# Antibody recognition of a TipAS domain

The target was the TipAS antibiotic-recognition domain-containing protein from Coprococcus hominis: MKKVLTPTLRNSLSGDAQNLVKRIQEYITQNLYTCTNKILRGLGKMYSGGGDITTNIDAYGGEGTAIFVANAIEIYCDNAE

The starting antibody Fv, numbered sequentially along each chain, was: VH: QVQLVQSGAEVKKPGSSVKVSCKASGGTISNYLISWVRQAPGQGLEWMGWIISNNDTTNYAQKFQGRVIITADESSNTAYMELNSLKSEDTAVYYCAKSNMFTLIGDGFDFHFYFDIWGQGTMVTVSS VL: DIVLTQTPLSLPVSLGDQASISCRSSQSVFQLGGNTQLHWYLQKPGQSPKLLIYKVSNRFSGVPDRFSGSGSGTDFTLKISRVEAEDLGVYFCSQLQKRLTFTFGAGTKLELK

The predicted pose of the binder on its target:
Amino acid sequence: MKKVLTPTLRNSLSGDAQNLVKRIQEYITQNLYTCTNKILRGLGKMYSGGGDITTNIDAYGGEGTAIFVANAIEIYCDNAE
Amino acid sequence: QVQLVQSGAEVKKPGSSVKVSCKASGGTISNYLISWVRQAPGQGLEWMGWIISNNDTTNYAQKFQGRVIITADESSNTAYMELNSLKSEDTAVYYCAKSNMFTLIGDGFDFHFYFDIWGQGTMVTVSS
Amino acid sequence: DIVLTQTPLSLPVSLGDQASISCRSSQSVFQLGGNTQLHWYLQKPGQSPKLLIYKVSNRFSGVPDRFSGSGSGTDFTLKISRVEAEDLGVYFCSQLQKRLTFTFGAGTKLELK
Repeated sequence: MKKVLTPTLRNSLSGDAQNLVKRIQEYITQNLYTCTNKILRGLGKMYSGGGDITTNIDAYGGEGTAIFVANAIEIYCDNAE
Repeated sequence: QVQLVQSGAEVKKPGSSVKVSCKASGGTISNYLISWVRQAPGQGLEWMGWIISNNDTTNYAQKFQGRVIITADESSNTAYMELNSLKSEDTAVYYCAKSNMFTLIGDGFDFHFYFDIWGQGTMVTVSS
Repeated sequence: DIVLTQTPLSLPVSLGDQASISCRSSQSVFQLGGNTQLHWYLQKPGQSPKLLIYKVSNRFSGVPDRFSGSGSGTDFTLKISRVEAEDLGVYFCSQLQKRLTFTFGAGTKLELK
């Protein structure tokens, strides 16, 4: 998780980034609700949309982390469809 | 600041339906999990169900399955709860409440699924 | 479904007293990302419930430090170190399970003697 989120490893197309998104989708689906690609795209937009959510993600992983995750989600969802 | 403002009190006859609205301001409803919770007079809190408006995904408490319909309209930033086949036991204050679907901090997939903002409540009275 | 049993149901106090409220669950409370999903709400007279404590022991924004939560497994406690008039009302514990199904305890009414 932290390794994929670091600034030096930020490639949204990378295998590590795509595996992270897959693990997020599977974790949500197993524990919370069926996380369709439509819901997952919505979560990505929320993460990068500004405000407290974006700020908290960037505080965790450094500036630009939320955008990186949002882009990785879009790529993942595009490839799975 | 996010606020949830609900529709006004209702008086209904047994067998009818009620539809309560919950309008969000200061935030976008598609970012939230919106739950409905009721409280009969002098009683505790009872979770009824929730909606994720992004994909109209719902989950209902088993007690209300088949009688409750929770919907959302993103264009008006409003969630709705409809309870059908009303009985006197359904007399209660009905609250909407939100949770963020947001992952925060620590070592990964941590979600804060608690009700951080509540509507003011809507009294629904079911009487003959 | 998980049942949350709160004790006592009524807790008469004088202002300045310590107060302790118990919440016991019928099964271990769900852990999501390693965090136990046990929360506490206060409903003051005539008001909507408000979040006090989340994930057992974390105070929500604006909650005074006289409120503390503790516990693990099936046994949880909310403590108020010195009760003030604004603390009067009904306290509910709450939990969530997989697929985000929620339950509440029956409530503990904190009231003046």

All structures and binding outcomes described here came from computational prediction, and none was measured.

## CDR-H2 and its neighbouring loops

Trial 1 introduced heavy-chain I52->T and light-chain G33->L into the starting design, the first template. Predicted affinity was essentially unchanged, and the template was kept. The smaller threonine only grazed target Y33, against which isoleucine had packed. The leucine preserved glycine's backbone hydrogen bond to target Y27 and added packing on that residue. Elsewhere, contacts were gained with target Y33 and lost with I24, M46 and Y60, so the changes may have cancelled.

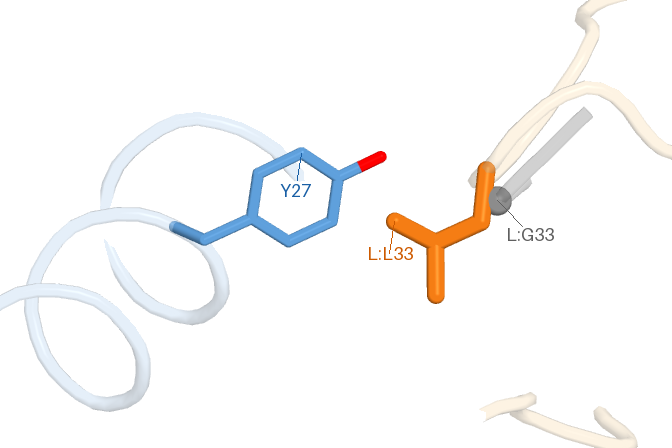
Light-chain G33->L beside target Y27, with the old side chain in gray, the new one in orange and target residues in blue. In every panel, a dashed line is a polar contact in that particular model; the text goes by what most predictions agree on, which may be fewer bonds.

Trial 2 combined heavy-chain N54->K and F102->Y. Predicted affinity increased, and this variant became the template. K54 kept the packing on target I39 and added packing and a backbone hydrogen bond with K38. In CDR-H3, F102 had only brushed target M46 and Y47, whereas Y102 lay against I39, G42, L43 and M46. Covering this nonpolar helical patch plausibly outweighed the contacts lost elsewhere, although neither substitution was tested alone.

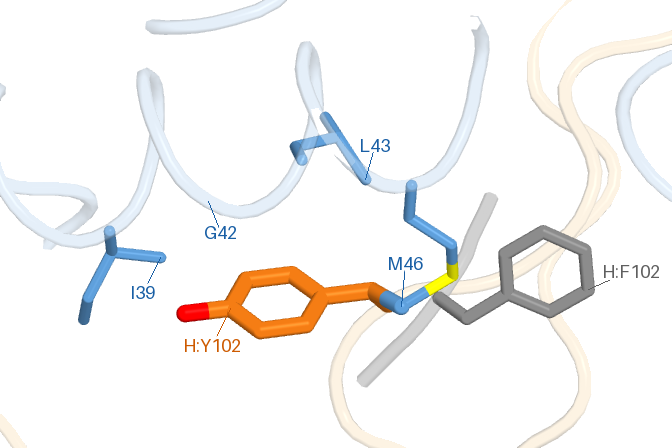
Heavy-chain F102->Y with target I39, G42, L43 and M46, the old binder overlaid on the new pose.

In trial 3, heavy-chain Y102->K and light-chain R99->N had a negative predicted effect. The antibody adopted a different pose, with no lasting target contact from K102. N99 in CDR-L3 merely grazed target T34, where arginine had hydrogen-bonded to the backbone of T29 and N31. A charged lysine is a poor replacement for a ring on a nonpolar patch, but either loss could have been responsible.

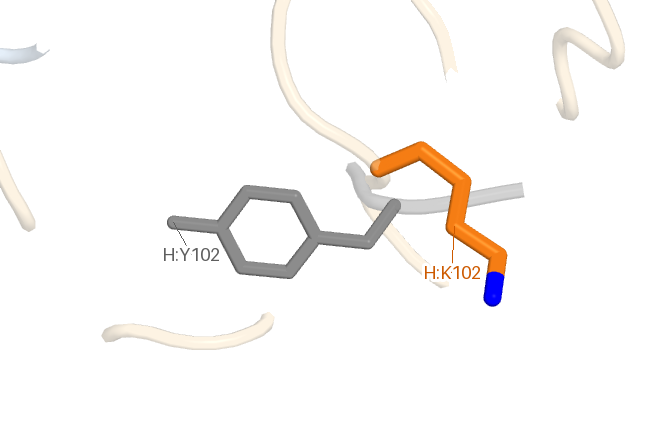
Heavy-chain Y102->K, with the old binder overlaid on the new pose and no target residue near enough to draw.

Trial 4 made the single substitution heavy-chain N55->K, and predicted affinity decreased sharply. N55 had hydrogen-bonded to the backbone of target T34 and packed on I39. The variant could not be placed reliably on the target, so its contacts were unknown. One possibility is that a long, positive side chain was unwelcome so near target K38.

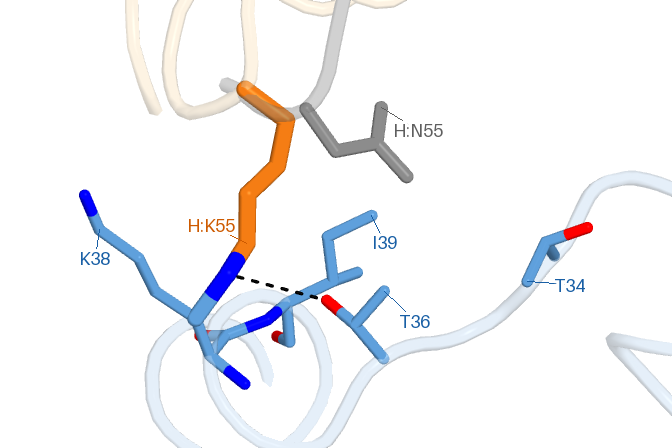
Heavy-chain N55->K with target T34, T36, K38 and I39.

Heavy-chain N55->D and F109->I, in trial 5, left predicted affinity about level, and neither was retained. D55 stayed against target I39 and exchanged the bond to T34 for a hydrogen bond and packing with T36. In CDR-H3, I109 gave up the phenylalanine's packing on target M1, I24 and Y27. Either that loss cost little in this template or the aspartate compensated for it.

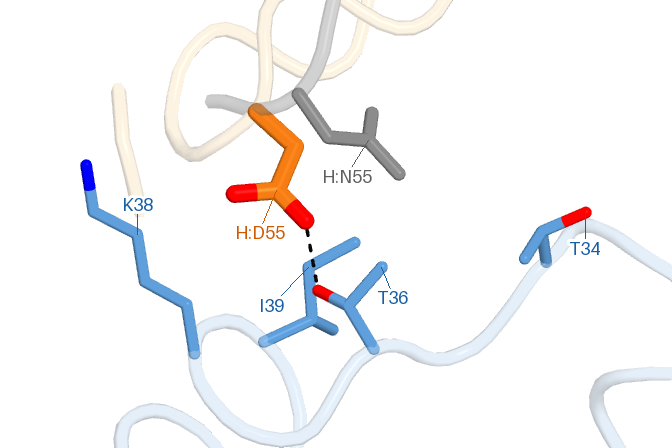
Heavy-chain N55->D with target T34, T36, K38 and I39.

## The CDR-H3 tip and the light-chain loops

Trial 6 paired heavy-chain F109->S with light-chain G34->V, and the predicted effect was negative. Serine also lost the packing on target M1, I24 and Y27, and heavy-chain Y102 slipped off target L43. Light-chain position 34 had no stable target contact before or after. Valine might still have mattered by restricting the CDR-L1 backbone, so the decrease could not be assigned to serine alone.

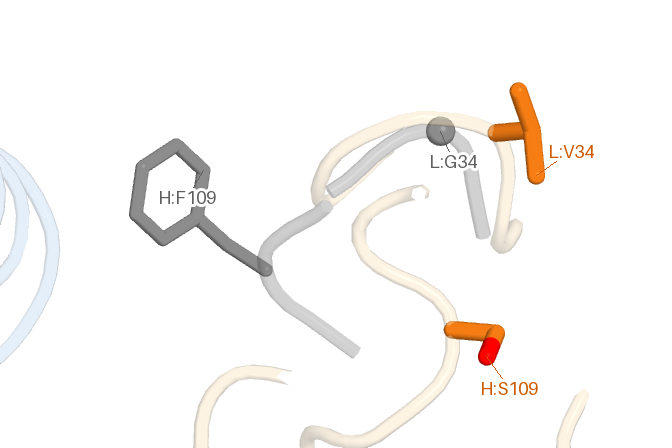
Heavy-chain F109->S and light-chain G34->V, with the old binder overlaid on the new pose and no target residue within drawing range.

Predicted affinity held roughly steady with heavy-chain D107->T and F109->T in trial 7, and the template stayed in place. Neither threonine engaged the target consistently, although D107 had packed on target Y60 and F109 on M1, I24 and Y27. Heavy-chain I105 picked up M1. The contacts did not readily explain the neutral result, which suggested some tolerance in this stretch of CDR-H3.

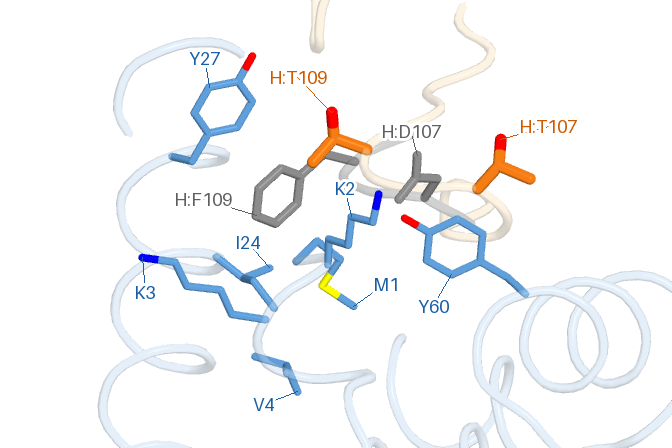
Heavy-chain D107->T and F109->T with target residues including M1, I24, Y27 and Y60.

Trial 8 introduced heavy-chain D107->E and light-chain L100->G, and predicted affinity decreased. The longer acid left target Y60 and made only glancing contact with K2 and V4. Glycine replaced leucine's packing on target L32 and Y33 with a backbone hydrogen bond to L32, while light-chain R99 lost its bond to target T29. Since losing the Y60 contact had been tolerated in trial 7, removing the leucine was the likelier cause.

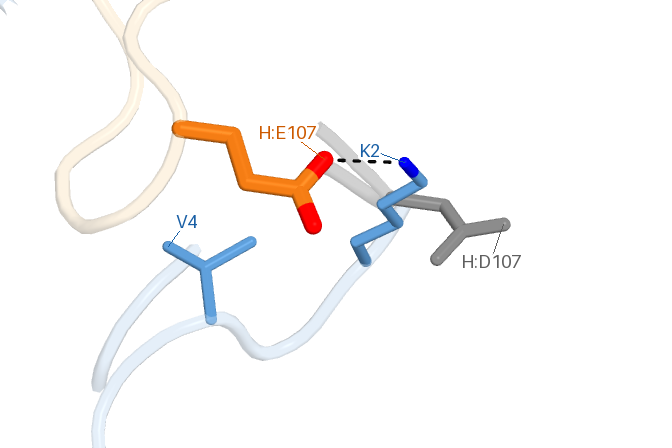
Heavy-chain D107->E with target K2 and V4, the old binder overlaid on the new pose.

In trial 9, light-chain L32->F and L100->Q had a negative predicted effect. The phenylalanine in CDR-L1 retained packing on target Y27 and L32 and extended it to N31. The polar Q100 lost hold of target L32 and Y33, though heavy-chain F111 gained contact with Y33. Together with trial 8, this suggested that light-chain position 100 needed a nonpolar side chain, although both trials carried a second substitution.

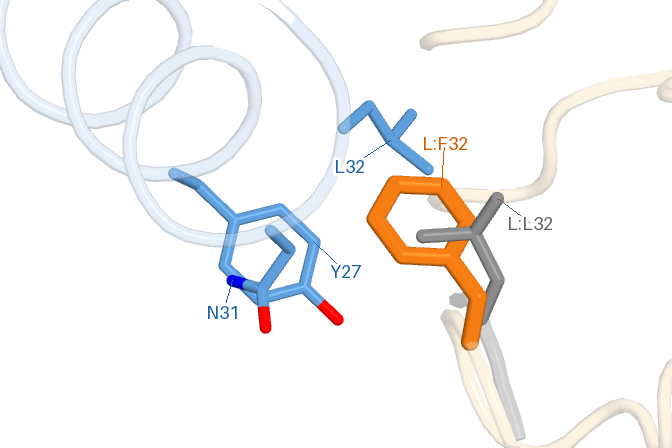
Light-chain L32->F with target Y27, N31 and L32.

## Around target Y33, I39 and Y47

Trial 10 brought together heavy-chain K54->R and N55->L. The predicted effect was positive, and the pair was carried into a new template. R54 packed on target M46 in place of K38 and I39, giving up the backbone bond to K38. L55 lost the hydrogen bond to target T34 but covered I39, G42, L43 and M46, the patch heavy-chain Y102 had occupied in trial 2. CDR-H3 also gained packing, through T103 on target Y47 and I105 on V69, while heavy-chain I52 and F111 loosened from target Y33 and L32, respectively. Leucine suited the nonpolar patch, but the gain belonged to the pair and the accompanying rearrangement.

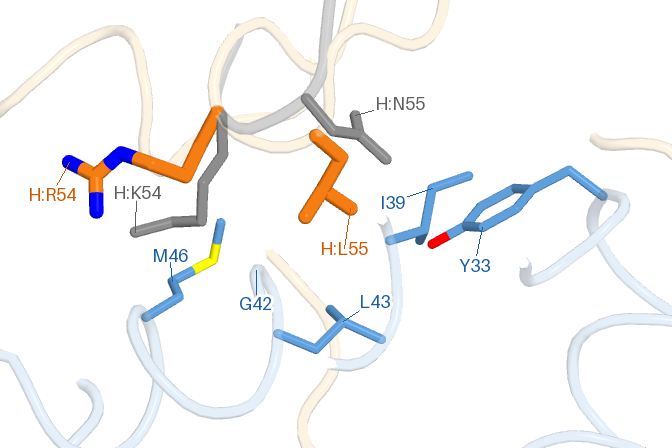
Heavy-chain K54->R and N55->L with target Y33, I39, G42, L43 and M46, the old binder overlaid on the new pose.

With heavy-chain L104->I in trial 11, predicted affinity increased, and the template was updated. Both isomers packed on target I24 and Y47, but isoleucine lacked the contact with I28 and the backbone hydrogen bond to Y47. Heavy-chain F109 took over I28, while I105 withdrew from target L5, I57 and V69. These contacts did not account for the gain. Branching closer to the backbone may have favored a better-fitting loop shape.

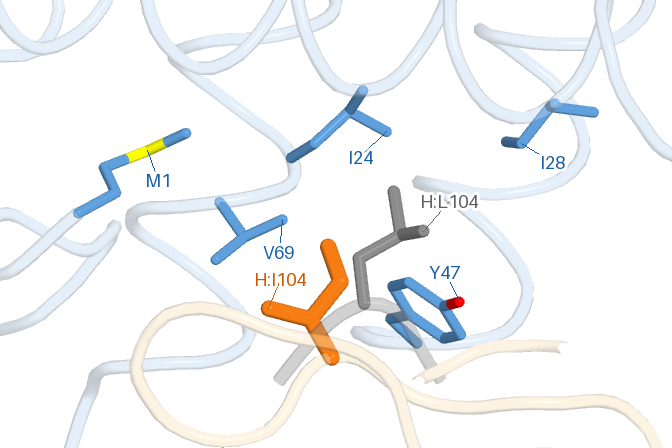
Heavy-chain L104->I with target M1, I24, I28, Y47 and V69.

Trial 12 combined heavy-chain I52->Y and light-chain L100->W, and the predicted effect was strongly negative. In the template, I52 only skimmed target Y33, and L100 packed on target L32 and Y33. No dependable pose emerged for the variant. Enlarging both side chains around the same target tyrosine may have overcrowded the site, but their effects could not be separated.

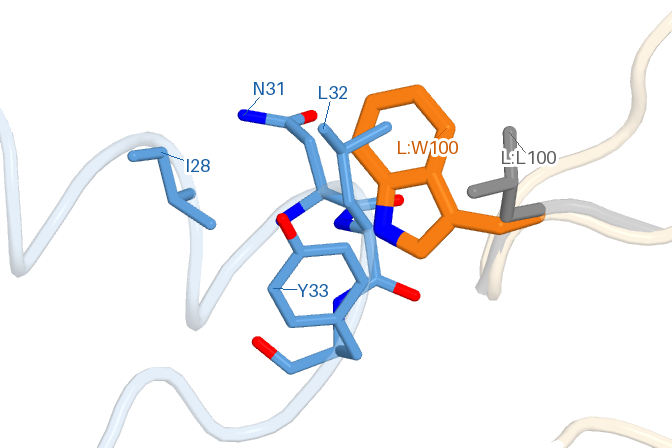
Light-chain L100->W with target I28, N31, L32 and Y33, the variant overlaid on the earlier design's pose.

Heavy-chain T57->V, alone in trial 13, increased predicted affinity and entered the template. Threonine at this CDR-H2 position had only grazed target I39, whereas valine packed on both Y33 and I39. Light-chain L100 meanwhile lost its contact with target Y33. Valine has nearly the shape of threonine, with a methyl in place of the hydroxyl, so the gain probably reflected a better match to nonpolar neighbours.

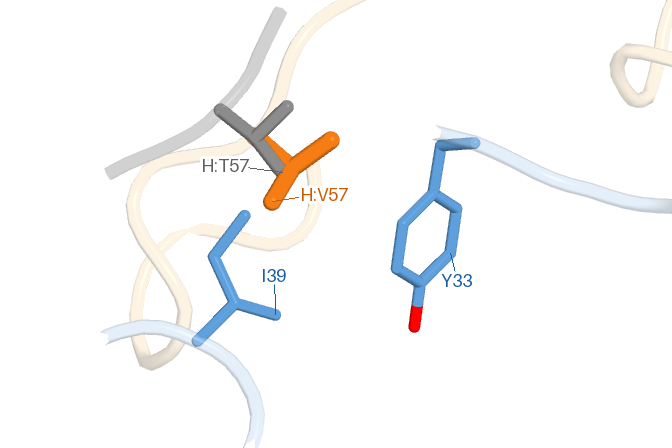
Heavy-chain T57->V with target Y33 and I39.

## CDR-H3 against the target helices

Trial 14 tested heavy-chain Y102->W, and predicted affinity decreased steeply. In this template, Y102 sat among target I28, L32, Y33 and L43, with a hydrogen bond to Y33 and a backbone hydrogen bond to Y47. Tryptophan lost this whole network and only brushed target I53. The larger indole apparently could not fit the space that held the tyrosine.

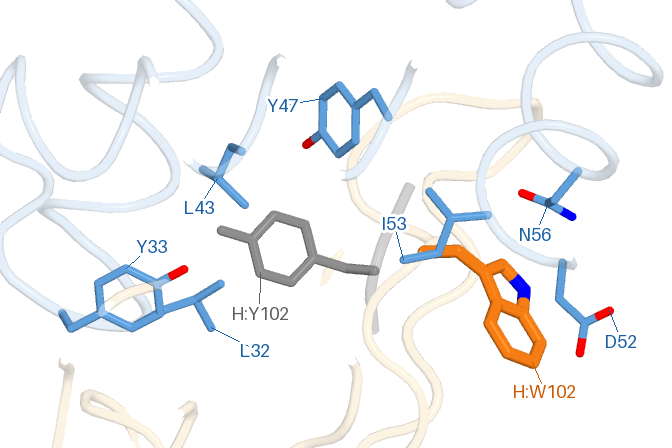
Heavy-chain Y102->W with target residues including L32, Y33, L43, Y47 and I53.

In trial 15, heavy-chain T103->V and light-chain G33->N had a neutral predicted effect and were not carried forward. V103 packed on target Y47 and I57 just as threonine had, and N33 kept the backbone hydrogen bond to target Y27. Light-chain K98 gained contact with target N31. Unlike at heavy-chain position 57, exchanging hydroxyl for methyl brought no new packing partner.

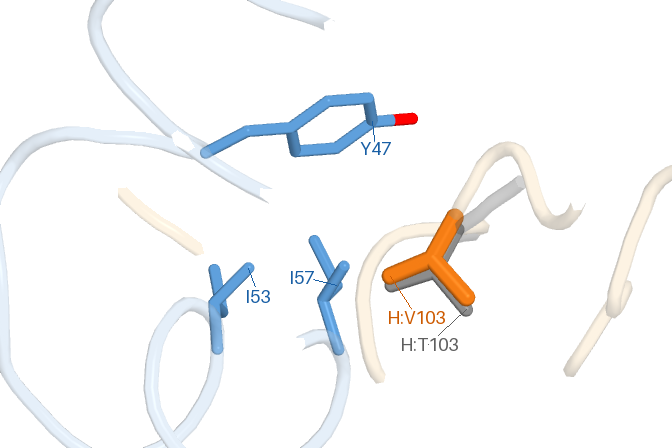
Heavy-chain T103->V with target Y47, I53 and I57.

Predicted affinity decreased in trial 16, which paired heavy-chain Y102->F with I105->S. Phenylalanine kept the packing on target I28, L32 and L43 and the backbone bond to Y47, but lost both packing and hydrogen bonding with Y33. S105 still touched target Y60, though with less nonpolar surface to offer than isoleucine. The missing tyrosine hydroxyl was a plausible cause, but the serine may have contributed.

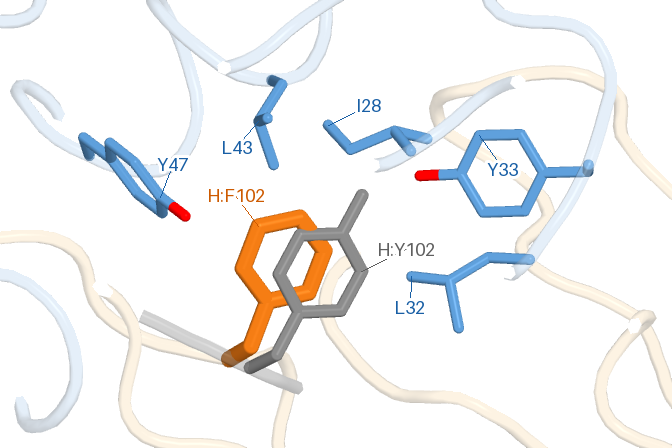
Heavy-chain Y102->F with target I28, L32, Y33, L43 and Y47.

Trial 17 introduced heavy-chain F109->R, with a negative predicted effect. F109 had packed on target I24, Y27 and I28, whereas arginine found no stable partner. Heavy-chain Y102 also lost its backbone bond to target Y47, and new contacts elsewhere with target N31 and I53 did not compensate. Isoleucine and threonine had been tolerated at position 109 in earlier pairs, so the cost may have come from the charge, or from the ring mattering more once it reached target I28.

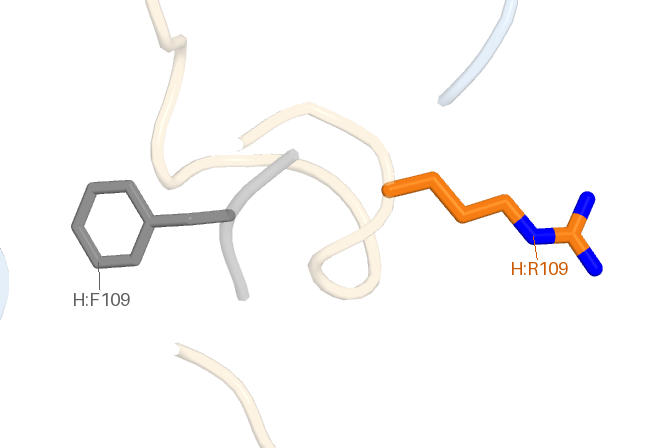
Heavy-chain F109->R, with the old binder overlaid on the new pose and no target residue close enough to draw.

## The interface as a whole

The best design was the template from trial 13, which differed from the start by heavy-chain N54->R, N55->L, T57->V, F102->Y and L104->I. Its predicted affinity was far higher than that of the starting design, and its interface was modelled with confidence.

Its sequence was: VH: QVQLVQSGAEVKKPGSSVKVSCKASGGTISNYLISWVRQAPGQGLEWMGWIISRLDVTNYAQKFQGRVIITADESSNTAYMELNSLKSEDTAVYYCAKSNMYTIIGDGFDFHFYFDIWGQGTMVTVSS VL: DIVLTQTPLSLPVSLGDQASISCRSSQSVFQLGGNTQLHWYLQKPGQSPKLLIYKVSNRFSGVPDRFSGSGSGTDFTLKISRVEAEDLGVYFCSQLQKRLTFTFGAGTKLELK

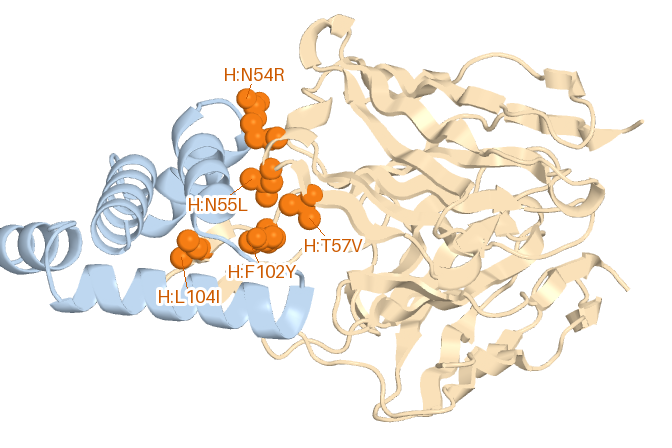
The whole final complex, with the target in pale blue, the binder in pale orange and the side chains that differ from the start as orange spheres.

The predictions favored close-fitting nonpolar side chains over the target's helices and Y33, supported by hydrogen bonds. Heavy-chain position 102 did best as tyrosine, whose ring fitted among target I28, L32 and L43 while it hydrogen-bonded to Y33. In CDR-H2, the favored arrangement was heavy-chain L55 over target I39, G42, L43 and M46, with R54 alongside and a compact V57 against Y33 and I39. In CDR-H3, I104 was preferred to leucine against target I24 and Y47, position 103 accepted threonine or valine, and F109 was best kept against I24, Y27 and I28.

Light-chain L32 and L100 both packed on target L32, and every variant that replaced L100 had lower predicted affinity. Light-chain G33 and R99 bonded through their backbones to target Y27 and N31, respectively, and position 33 tolerated other side chains.

The predictions most clearly disfavored lysine at heavy-chain position 55, tryptophan at 102 and arginine at 109. Paired substitutions also argued, less directly, against lysine or phenylalanine at heavy-chain position 102, and against placing bulky aromatics together at heavy-chain 52 and light-chain 100.